The target is a helix-turn-helix DNA binding domain protein, with this sequence: MTVQETSRDAYDSIQPDLGAKQREVLDALKMLGPLCNADLSELLGWPINSVTPRVRELVQRGRVVEAHRGPGGATGRTVIFWSATTKG

The starting design is a minibinder of 89 residues: NILRENLKITAKKLKKTGLPSVRVTVRLIEYGVKIGEEIEARGGKTEEDEKELKLLRELVAKQVEKKKNDPEAHRTLKNLYKFIEELLQ

Here is the predicted structure of the unmutated complex.
């Protein structure tokens, strides 16, 4: 976010379009959620560094929320599992 | 539909392992089976079904390529791809 968070959030809430990568993450979560970031990386074929910011952006927009925590990633360590909101 | 029933059995076996490494594969199978069962129950495909199946097909194709060095996962995902193709006919 290059502008004030409040100003940017209001702009995002009235815009109909997400960025292409944000849309792909959101669609994956709508179809197959809950998923952790490692699952999204595997599913989409993106490096984890490309997934994490998109998830954060979608959370900031209110389109994605934490569903639960549990074993995930390659090691089975506890991670956050994300869901698309119903209005997503 | 023998292909759908075999996929259901495979998903149940994989899900029982509890392994994080199979979660994406299981979720893809479960969603494809769900759509197939809904189409059968309704007696036909909708435009929304076709849209979802085309997206699912793209996701499964990526997983087929990613898992080509894991013969069991690769075969399972190829069978899922085939099932999705049958539904799109």
């Amino acid at each position: 976010m290059t502008v004030q968070e409040t100003s940017r959030d209001a702009y995002d809430s009235i815009q109909p379009d997400l960025g292409a990568k944000q849309r792909e993450v959101l669609d994956a979560l709508k179809m197959l959620g809950p998923l952790c970031n490692a699952d999204l990386s595997e599913l989409l074929g993106w490096p984890i560094n490309s997934v994490t910011p998109r998830v954060r952006e979608l959370v900031q927009r209110g389109r994605v929320v934490e569903a639960h925590r549990g074993p995930g990633g390659a090691t089975g360590r506890t991670v956050i599992f994300w869901s698309a909101t119903t209005k997503g | 539909n023998i292909l759908r029933e075999n996929l259901k059995i495979t998903a149940k076996k994989l899900k029982k392992t509890g392994l994080p490494s199979v979660r994406v594969t299981v979720r893809l199978i479960e969603y494809g089976v769900k759509i197939g069962e809904e189409i059968e129950a309704r007696g036909g495909k909708t435009e929304e079904d076709e849209k979802e199946l085309k997206l699912l097909r793209e996701l499964v194709a990526k997983q087929v390529e990613k898992k080509k060095n894991d013969p069991e996962a690769h075969r399972t995902l190829k069978n899922l791809y085939k099932f999705i193709e049958e539904l799109l006919q």

The site combines a helical surface of the target, bearing nonpolar Met31, Leu32 and Leu43 and acidic Asp39 and Glu42, with nearby loops and strands that supply Pro34, Pro71, Gly72 and Phe81. The binder meets it with its second helix, from Pro20 to Tyr31, and its third, from Leu55 to Lys67. Every structure and every change in binding described here is computed, not measured. Each variant is compared with its parent, the best design up to that point.

It seems that Arg23His, placed in the starting design, is favorable to predicted binding. The binder's Arg23 forms a salt bridge with target Asp39 and a hydrogen bond to the backbone of Pro71. Histidine gives these up, but still lies against Asp39 and Phe81 and bonds to the backbone of Pro34. A compact ring able to donate a hydrogen bond may suit this spot better than a long, flexible chain. This variant becomes the parent.

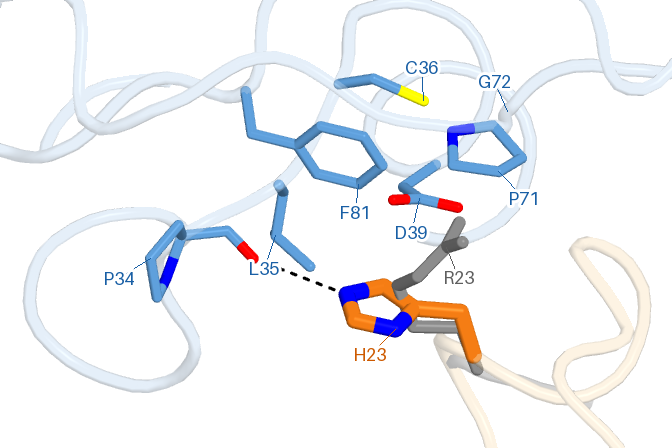
Arg23His near target Pro34, Asp39, Pro71 and Phe81, with the old side chain gray, the new one orange and target residues blue. Here and below, any dashes link polar atoms that lie close in one sampled model; the text goes by what most predictions agree on, which may be fewer bonds.

The variant with Val24Asn, Arg27Tyr and Leu55Met is expected to bind far more weakly than the parent. On the binder's second helix, Asn24 adds hydrogen bonds to target Asp39 and Glu42, while Tyr27 moves from target Leu32 to Leu35. On the third, Met55 reaches beyond target Met31 to Asp27 and Ala28. However, the binder's His23 loses its hold on Pro34 and Asp39, so the new contacts may come at the expense of the existing fit.

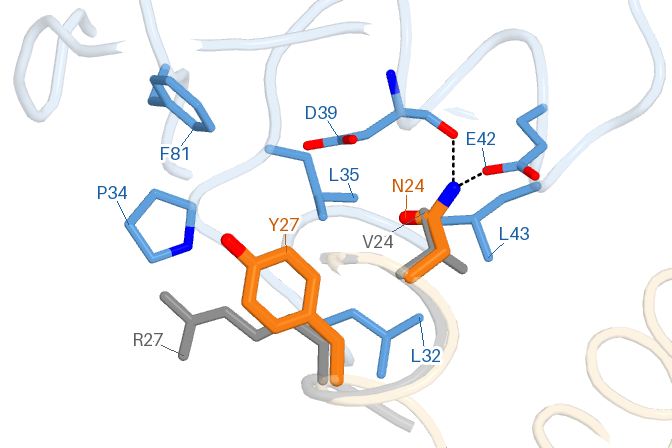
Val24Asn and Arg27Tyr beside target Leu32, Leu35, Asp39, Glu42 and Leu43.

Taken alone, Val24Arg is predicted to bind much less tightly than the parent. The binder's Val24 rests on target Asp39 and Glu42; arginine retains these, adds Leu43 and pairs its charge with Asp39. Meanwhile binder His23 leaves Asp39 and binder Leu59 leaves Leu43. These shifts do not clearly explain so large a drop, but evidently a new salt bridge is no guarantee of a gain.

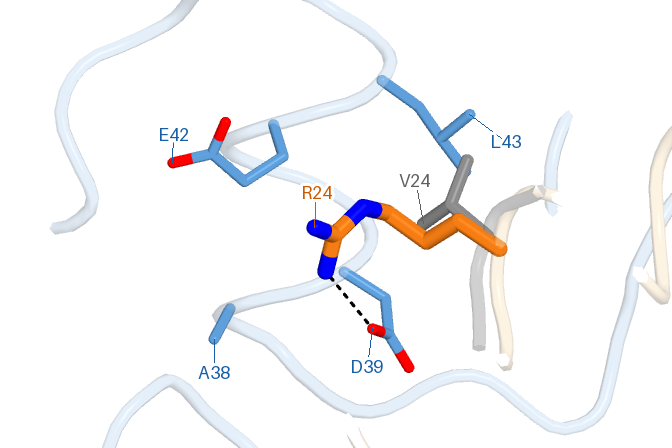
Val24Arg facing target Asp39, Glu42 and Leu43.

Placed in the parent, Val24Ile, Tyr31Phe and Leu56Phe appear unfavorable to modelled binding. The binder's Ile24 and Phe31 touch the same target residues as their predecessors, and its Phe56 only grazes target Met31 and Leu32. Elsewhere, binder Pro20 comes away from Pro71 and Gly72, and His23 trades its bond to Pro34 for one to Asp39. The extra nonpolar bulk may shift the binder while burying little more surface.

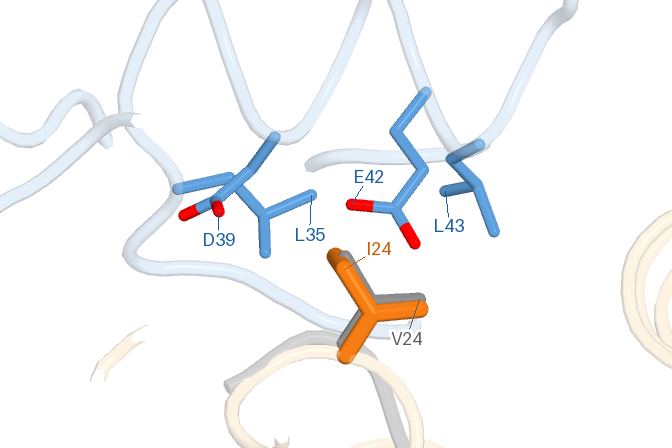
Val24Ile near target Leu35, Asp39, Glu42 and Leu43.

The Leu28Trp variant is expected to bind far more weakly than the parent. The binder's Leu28 sits on target Leu32, whereas tryptophan spreads across Met31, Leu32 and Leu43. The chemistry matches, but the large ring probably forces the binder to sit differently: its His23 loses Pro34 and Asp39, and its Gln63 no longer bonds to Glu42.

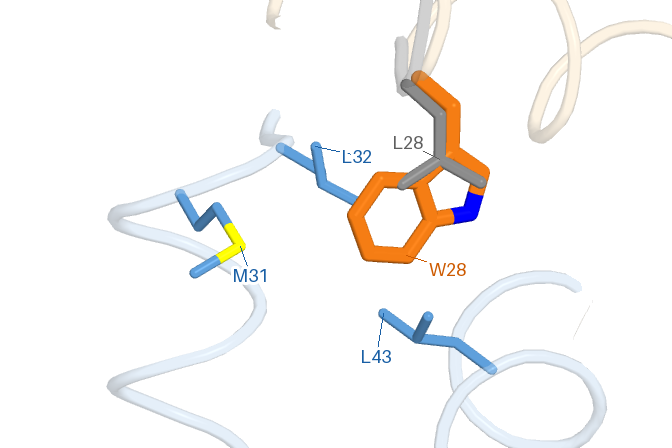
Leu28Trp among target Met31, Leu32 and Leu43, with the old binder laid onto the new pose.

On its own, Glu52Asp is predicted to bind about as tightly as the parent. Either acid at this position on the binder's third helix just brushes target Met31, so shortening the chain has little to disturb. The parent is retained.

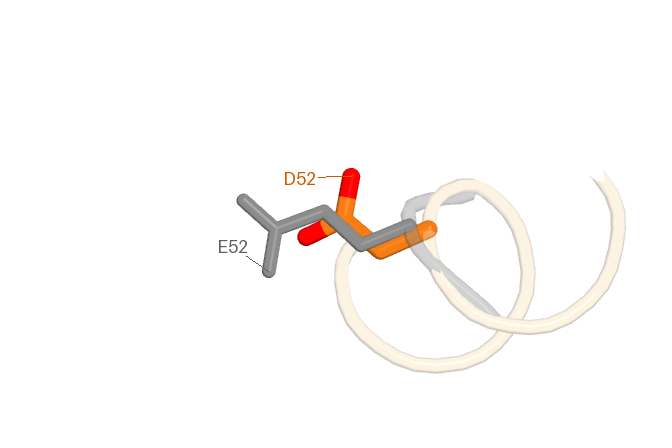
Glu52Asp, with no target residue close enough to be drawn.

It seems that Leu28Ala, Leu55Val and Gln63Asp together are highly unfavorable to predicted binding. The binder's Ala28 scarcely reaches target Leu32, although its Val55 still meets target Met31. At binder position 63, a neutral amide that bonds to target Glu42 gives way to a negative charge beside that acid. Lost packing and repulsion are both plausible causes, and this variant cannot separate them.

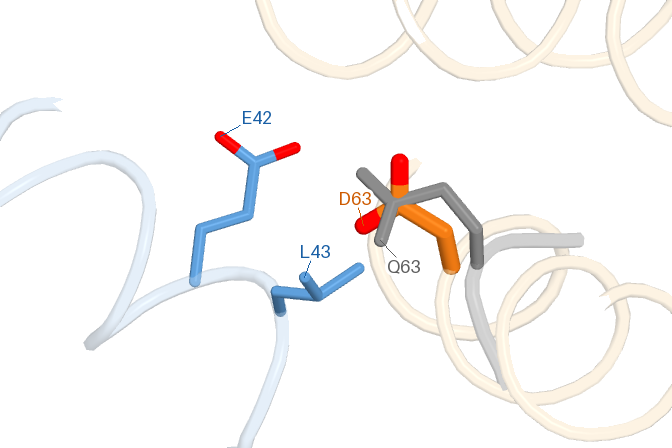
Gln63Asp next to target Glu42 and Leu43.

The variant carrying His23Gln, Leu28Pro and Gln63Glu is expected to show much weaker binding than the parent. The binder's Gln23 lacks the bond to target Pro34 and makes only slight contact with Asp39 and Phe81. Its Pro28 still meets Leu32, but proline has no backbone amide hydrogen and tends to distort a helix. Its Glu63 again puts an acid against target Glu42.

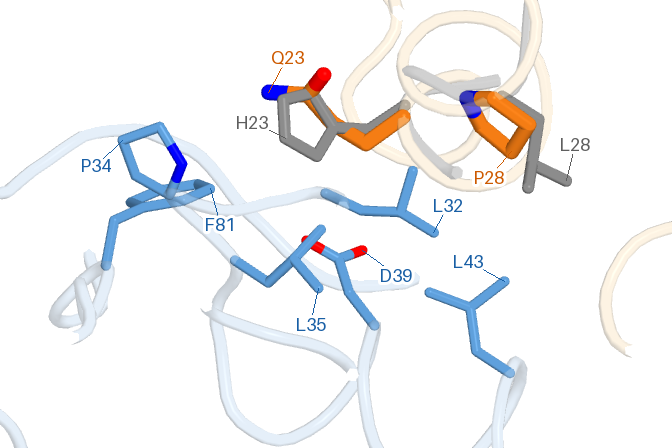
His23Gln and Leu28Pro near target Leu32, Pro34, Asp39, Leu43 and Phe81.

Taken together, Arg27Tyr, Leu55Ile and Leu56Gln are predicted to bind far less tightly than the parent. In the parent, binder Arg27 lies on target Leu32, with Leu55 and, marginally, Leu56 on target Met31. The variant cannot be placed reliably on the target, so there are no new contacts to interpret. Both variants containing Tyr27 fare badly, though each carries other replacements.

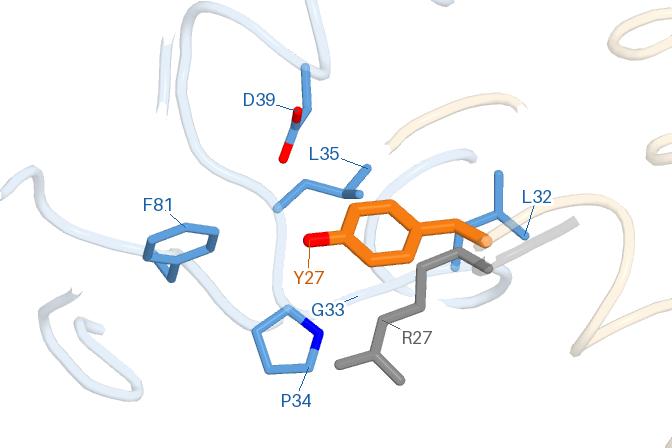
Arg27Tyr with target Leu32, Gly33, Pro34 and Leu35.

In the parent, Pro20Asn, Arg27Ile and Glu52Gln seem strongly unfavorable to computed binding. The binder's Asn20 exchanges proline's packing on target Pro71 and Gly72 for a backbone hydrogen bond to Gly73. Its Ile27 stays on Leu32 but cannot donate the side-chain hydrogen bonds that arginine offers this loop in several models, and its Gln52 remains peripheral. Binder Leu28 also loses Leu32 and His23 loses Pro34, suggesting that the second helix is less well seated.

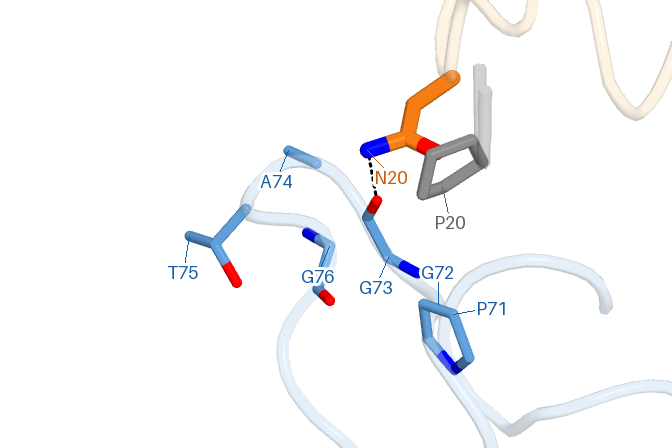
Pro20Asn beside the target segment from Pro71 to Gly76.

The variant with Leu28Lys, Tyr31Asp and Leu56Ile is expected to show far weaker binding than the parent. The binder's Leu28 and Tyr31 cover target Leu32 and, in the tyrosine's case, Met31, which Leu56 also grazes. The variant has no trustworthy modelled position. A reasonable inference is that charged groups are costly to bury against this nonpolar patch.

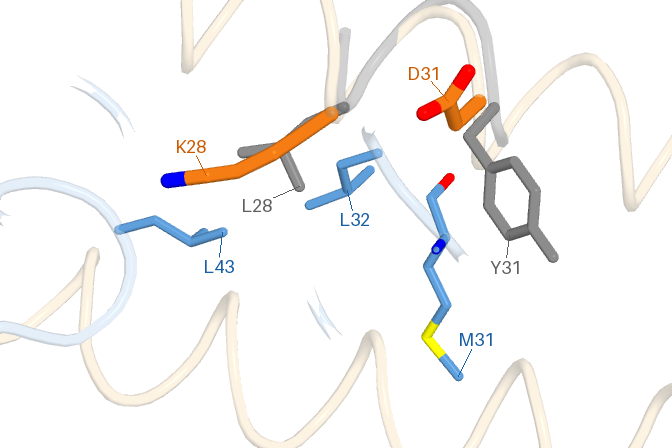
Leu28Lys and Tyr31Asp with target Met31, Leu32 and Leu43.

As a set, Tyr31Ala, Leu55Phe and Val60Thr are predicted to bind more tightly than the parent. The binder's Ala31 gives up most of tyrosine's contact with target Met31 and Leu32, while its Phe55 extends from Met31 across Asp27 and Ala28. Thr60 makes no lasting contact with the target. Binder Glu52 now settles on Met31, and Lys62 bonds to the backbone of Leu44. Moving the aromatic bulk from the second helix to the third may improve the fit, although no replacement is isolated. All three pass into the new parent.

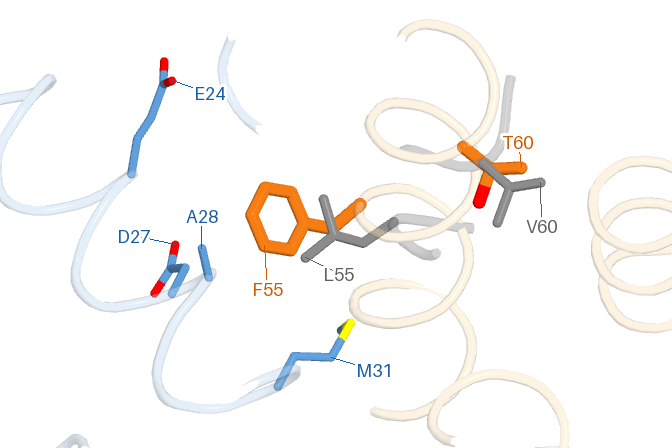
Leu55Phe and Val60Thr, shown with target Glu24, Asp27, Ala28 and Met31.

It seems that Lys8Arg is inconsequential for predicted binding. The position lies on the binder's first helix, where neither side chain keeps contact with the target, and the charge is conserved. The replacement is not carried forward.

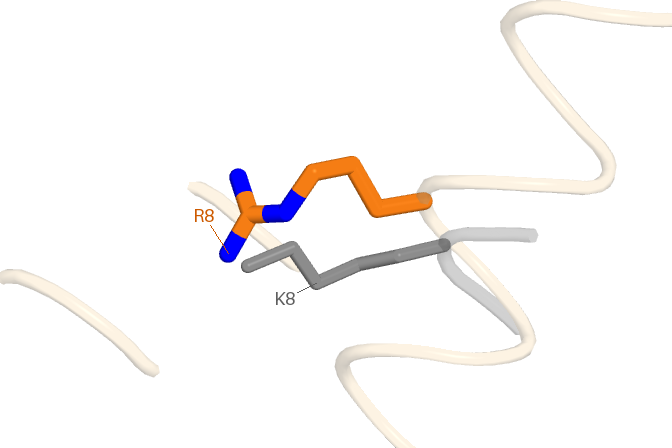
Lys8Arg, with no target residue near enough to appear.

The variant with Leu28Arg, Glu52Arg and Phe55Tyr is expected to bind more weakly than the parent. The binder's Leu28 now spans target Leu32 and Leu43, and arginine keeps only Leu32. Its Arg52 still rests on target Met31, and its Tyr55 preserves phenylalanine's contacts while bonding to the backbone of Ala28. Binder Val24 loses Glu42 and Leu43. Poorer coverage of Leu43 may outweigh the added hydrogen bond.

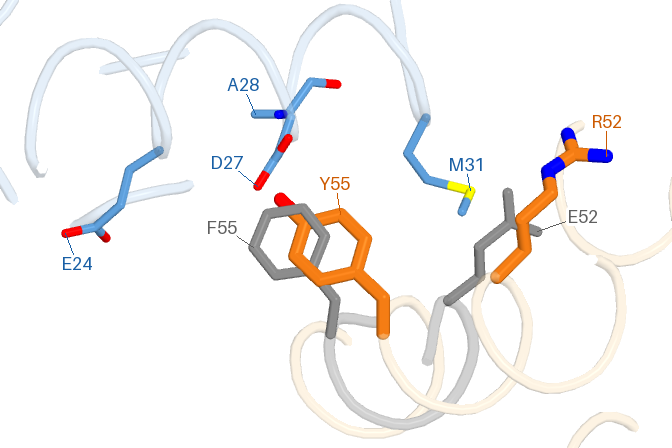
Phe55Tyr and Glu52Arg near target Glu24, Asp27, Ala28 and Met31.

Taken together, Val24Arg, Ile29Leu and Arg75Gln are predicted to bind more tightly than the parent. The binder's Arg24 keeps valine's contacts with target Asp39, Glu42 and Leu43 and forms a salt bridge with Asp39. Binder Lys66 gains a salt bridge with Glu42, and Gln63 meets Leu43 as Leu59 leaves it. Neither Leu29 nor Gln75, on the binder's second and fourth helices, steadily touches the target. Val24Arg alone fared badly in an earlier parent with the same salt bridge, so its value apparently depends on the surrounding sequence, in a way the contacts do not explain. This variant becomes the parent.

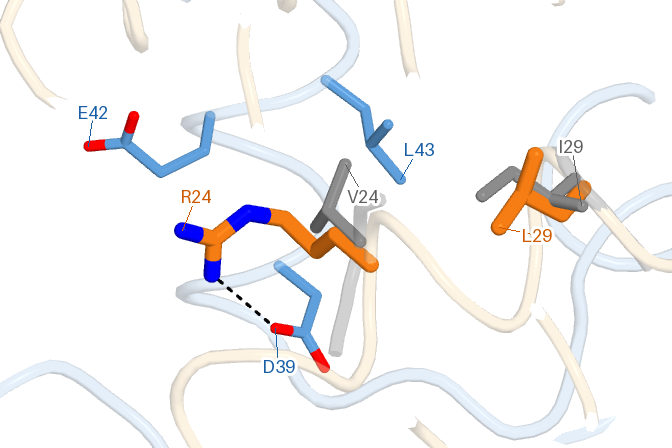
Val24Arg and Ile29Leu, shown with target Asp39, Glu42 and Leu43.

Placed in this parent, Pro20Asp, Leu28Glu and Glu58Thr appear very unfavorable to modelled binding. The binder's Asp20 hardly touches target Pro71, its Glu28 keeps Leu32 but loses Leu43, and His23 again lets go of Pro34. Its Thr58 removes a negative charge near target Glu24, which should help, but any benefit is probably swamped by the lost packing and the acid on a nonpolar surface.

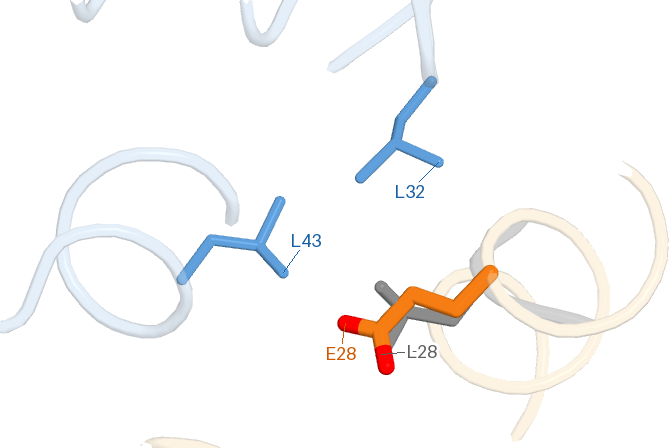
Leu28Glu against target Leu32 and Leu43.

The Ala31Val variant is expected to show binding on par with the parent. Valine at binder position 31 meets target Met31 and Leu32 more fully than alanine does, yet brings no clear benefit. The position seems to accept either small nonpolar residue, and alanine stays.

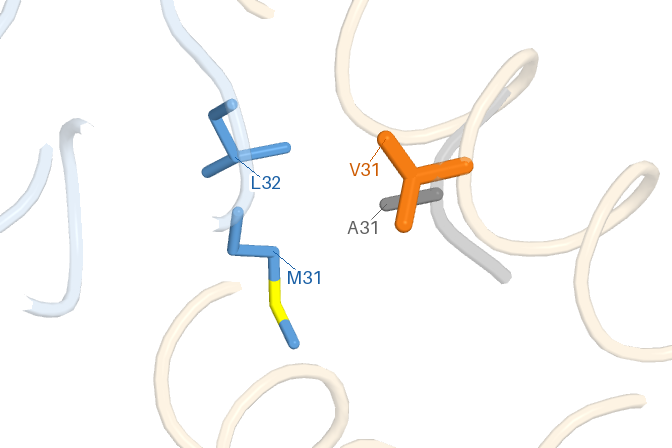
Ala31Val beside target Met31 and Leu32.

The best design overall carries Arg23His, Val24Arg, Ile29Leu, Tyr31Ala, Leu55Phe, Val60Thr and Arg75Gln. Its interface is modelled with confidence, and it is predicted to bind far better than the starting design.

Its sequence is: NILRENLKITAKKLKKTGLPSVHRTVRLLEAGVKIGEEIEARGGKTEEDEKELKFLRELTAKQVEKKKNDPEAHQTLKNLYKFIEELLQ

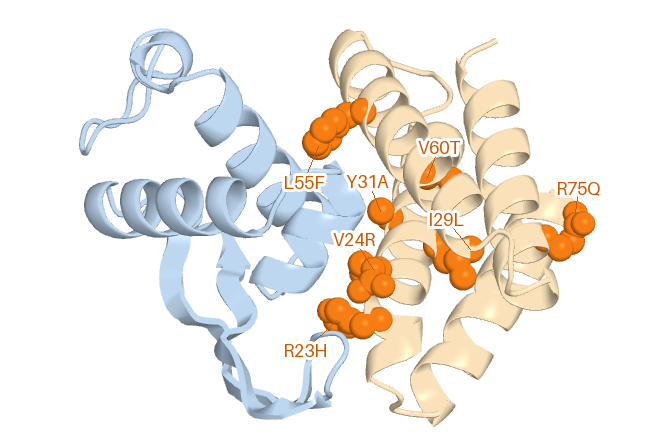
The whole final complex, with the target pale blue, the binder pale orange and side chains that differ from the start as orange spheres.

The predictions favor a binder that covers the target's Met31, Leu32 and Leu43 with nonpolar side chains of fitting size. Binder position 28 is best left as leucine: tryptophan alone does badly, as do all the combinations that put alanine, proline or a charge there. The favored arrangement has phenylalanine at binder position 55, over target Asp27, Ala28 and Met31, together with a small residue at 31 and leucine at 56.

Around this core, the predictions favor binder Pro20 on target Pro71, His23 bonded to the backbone of Pro34 and resting on Phe81, and Arg27 along the backbone of Leu32 and Gly33. Of these, only histidine is supported by a single replacement. The acidic Asp39 and Glu42 are best met by neutral or positive partners, here binder Gln63, Lys66 and, in a suitable background, Arg24. The things to avoid are an acid at binder position 63, charge or excess bulk at 28, and new contacts gained by unseating the second helix.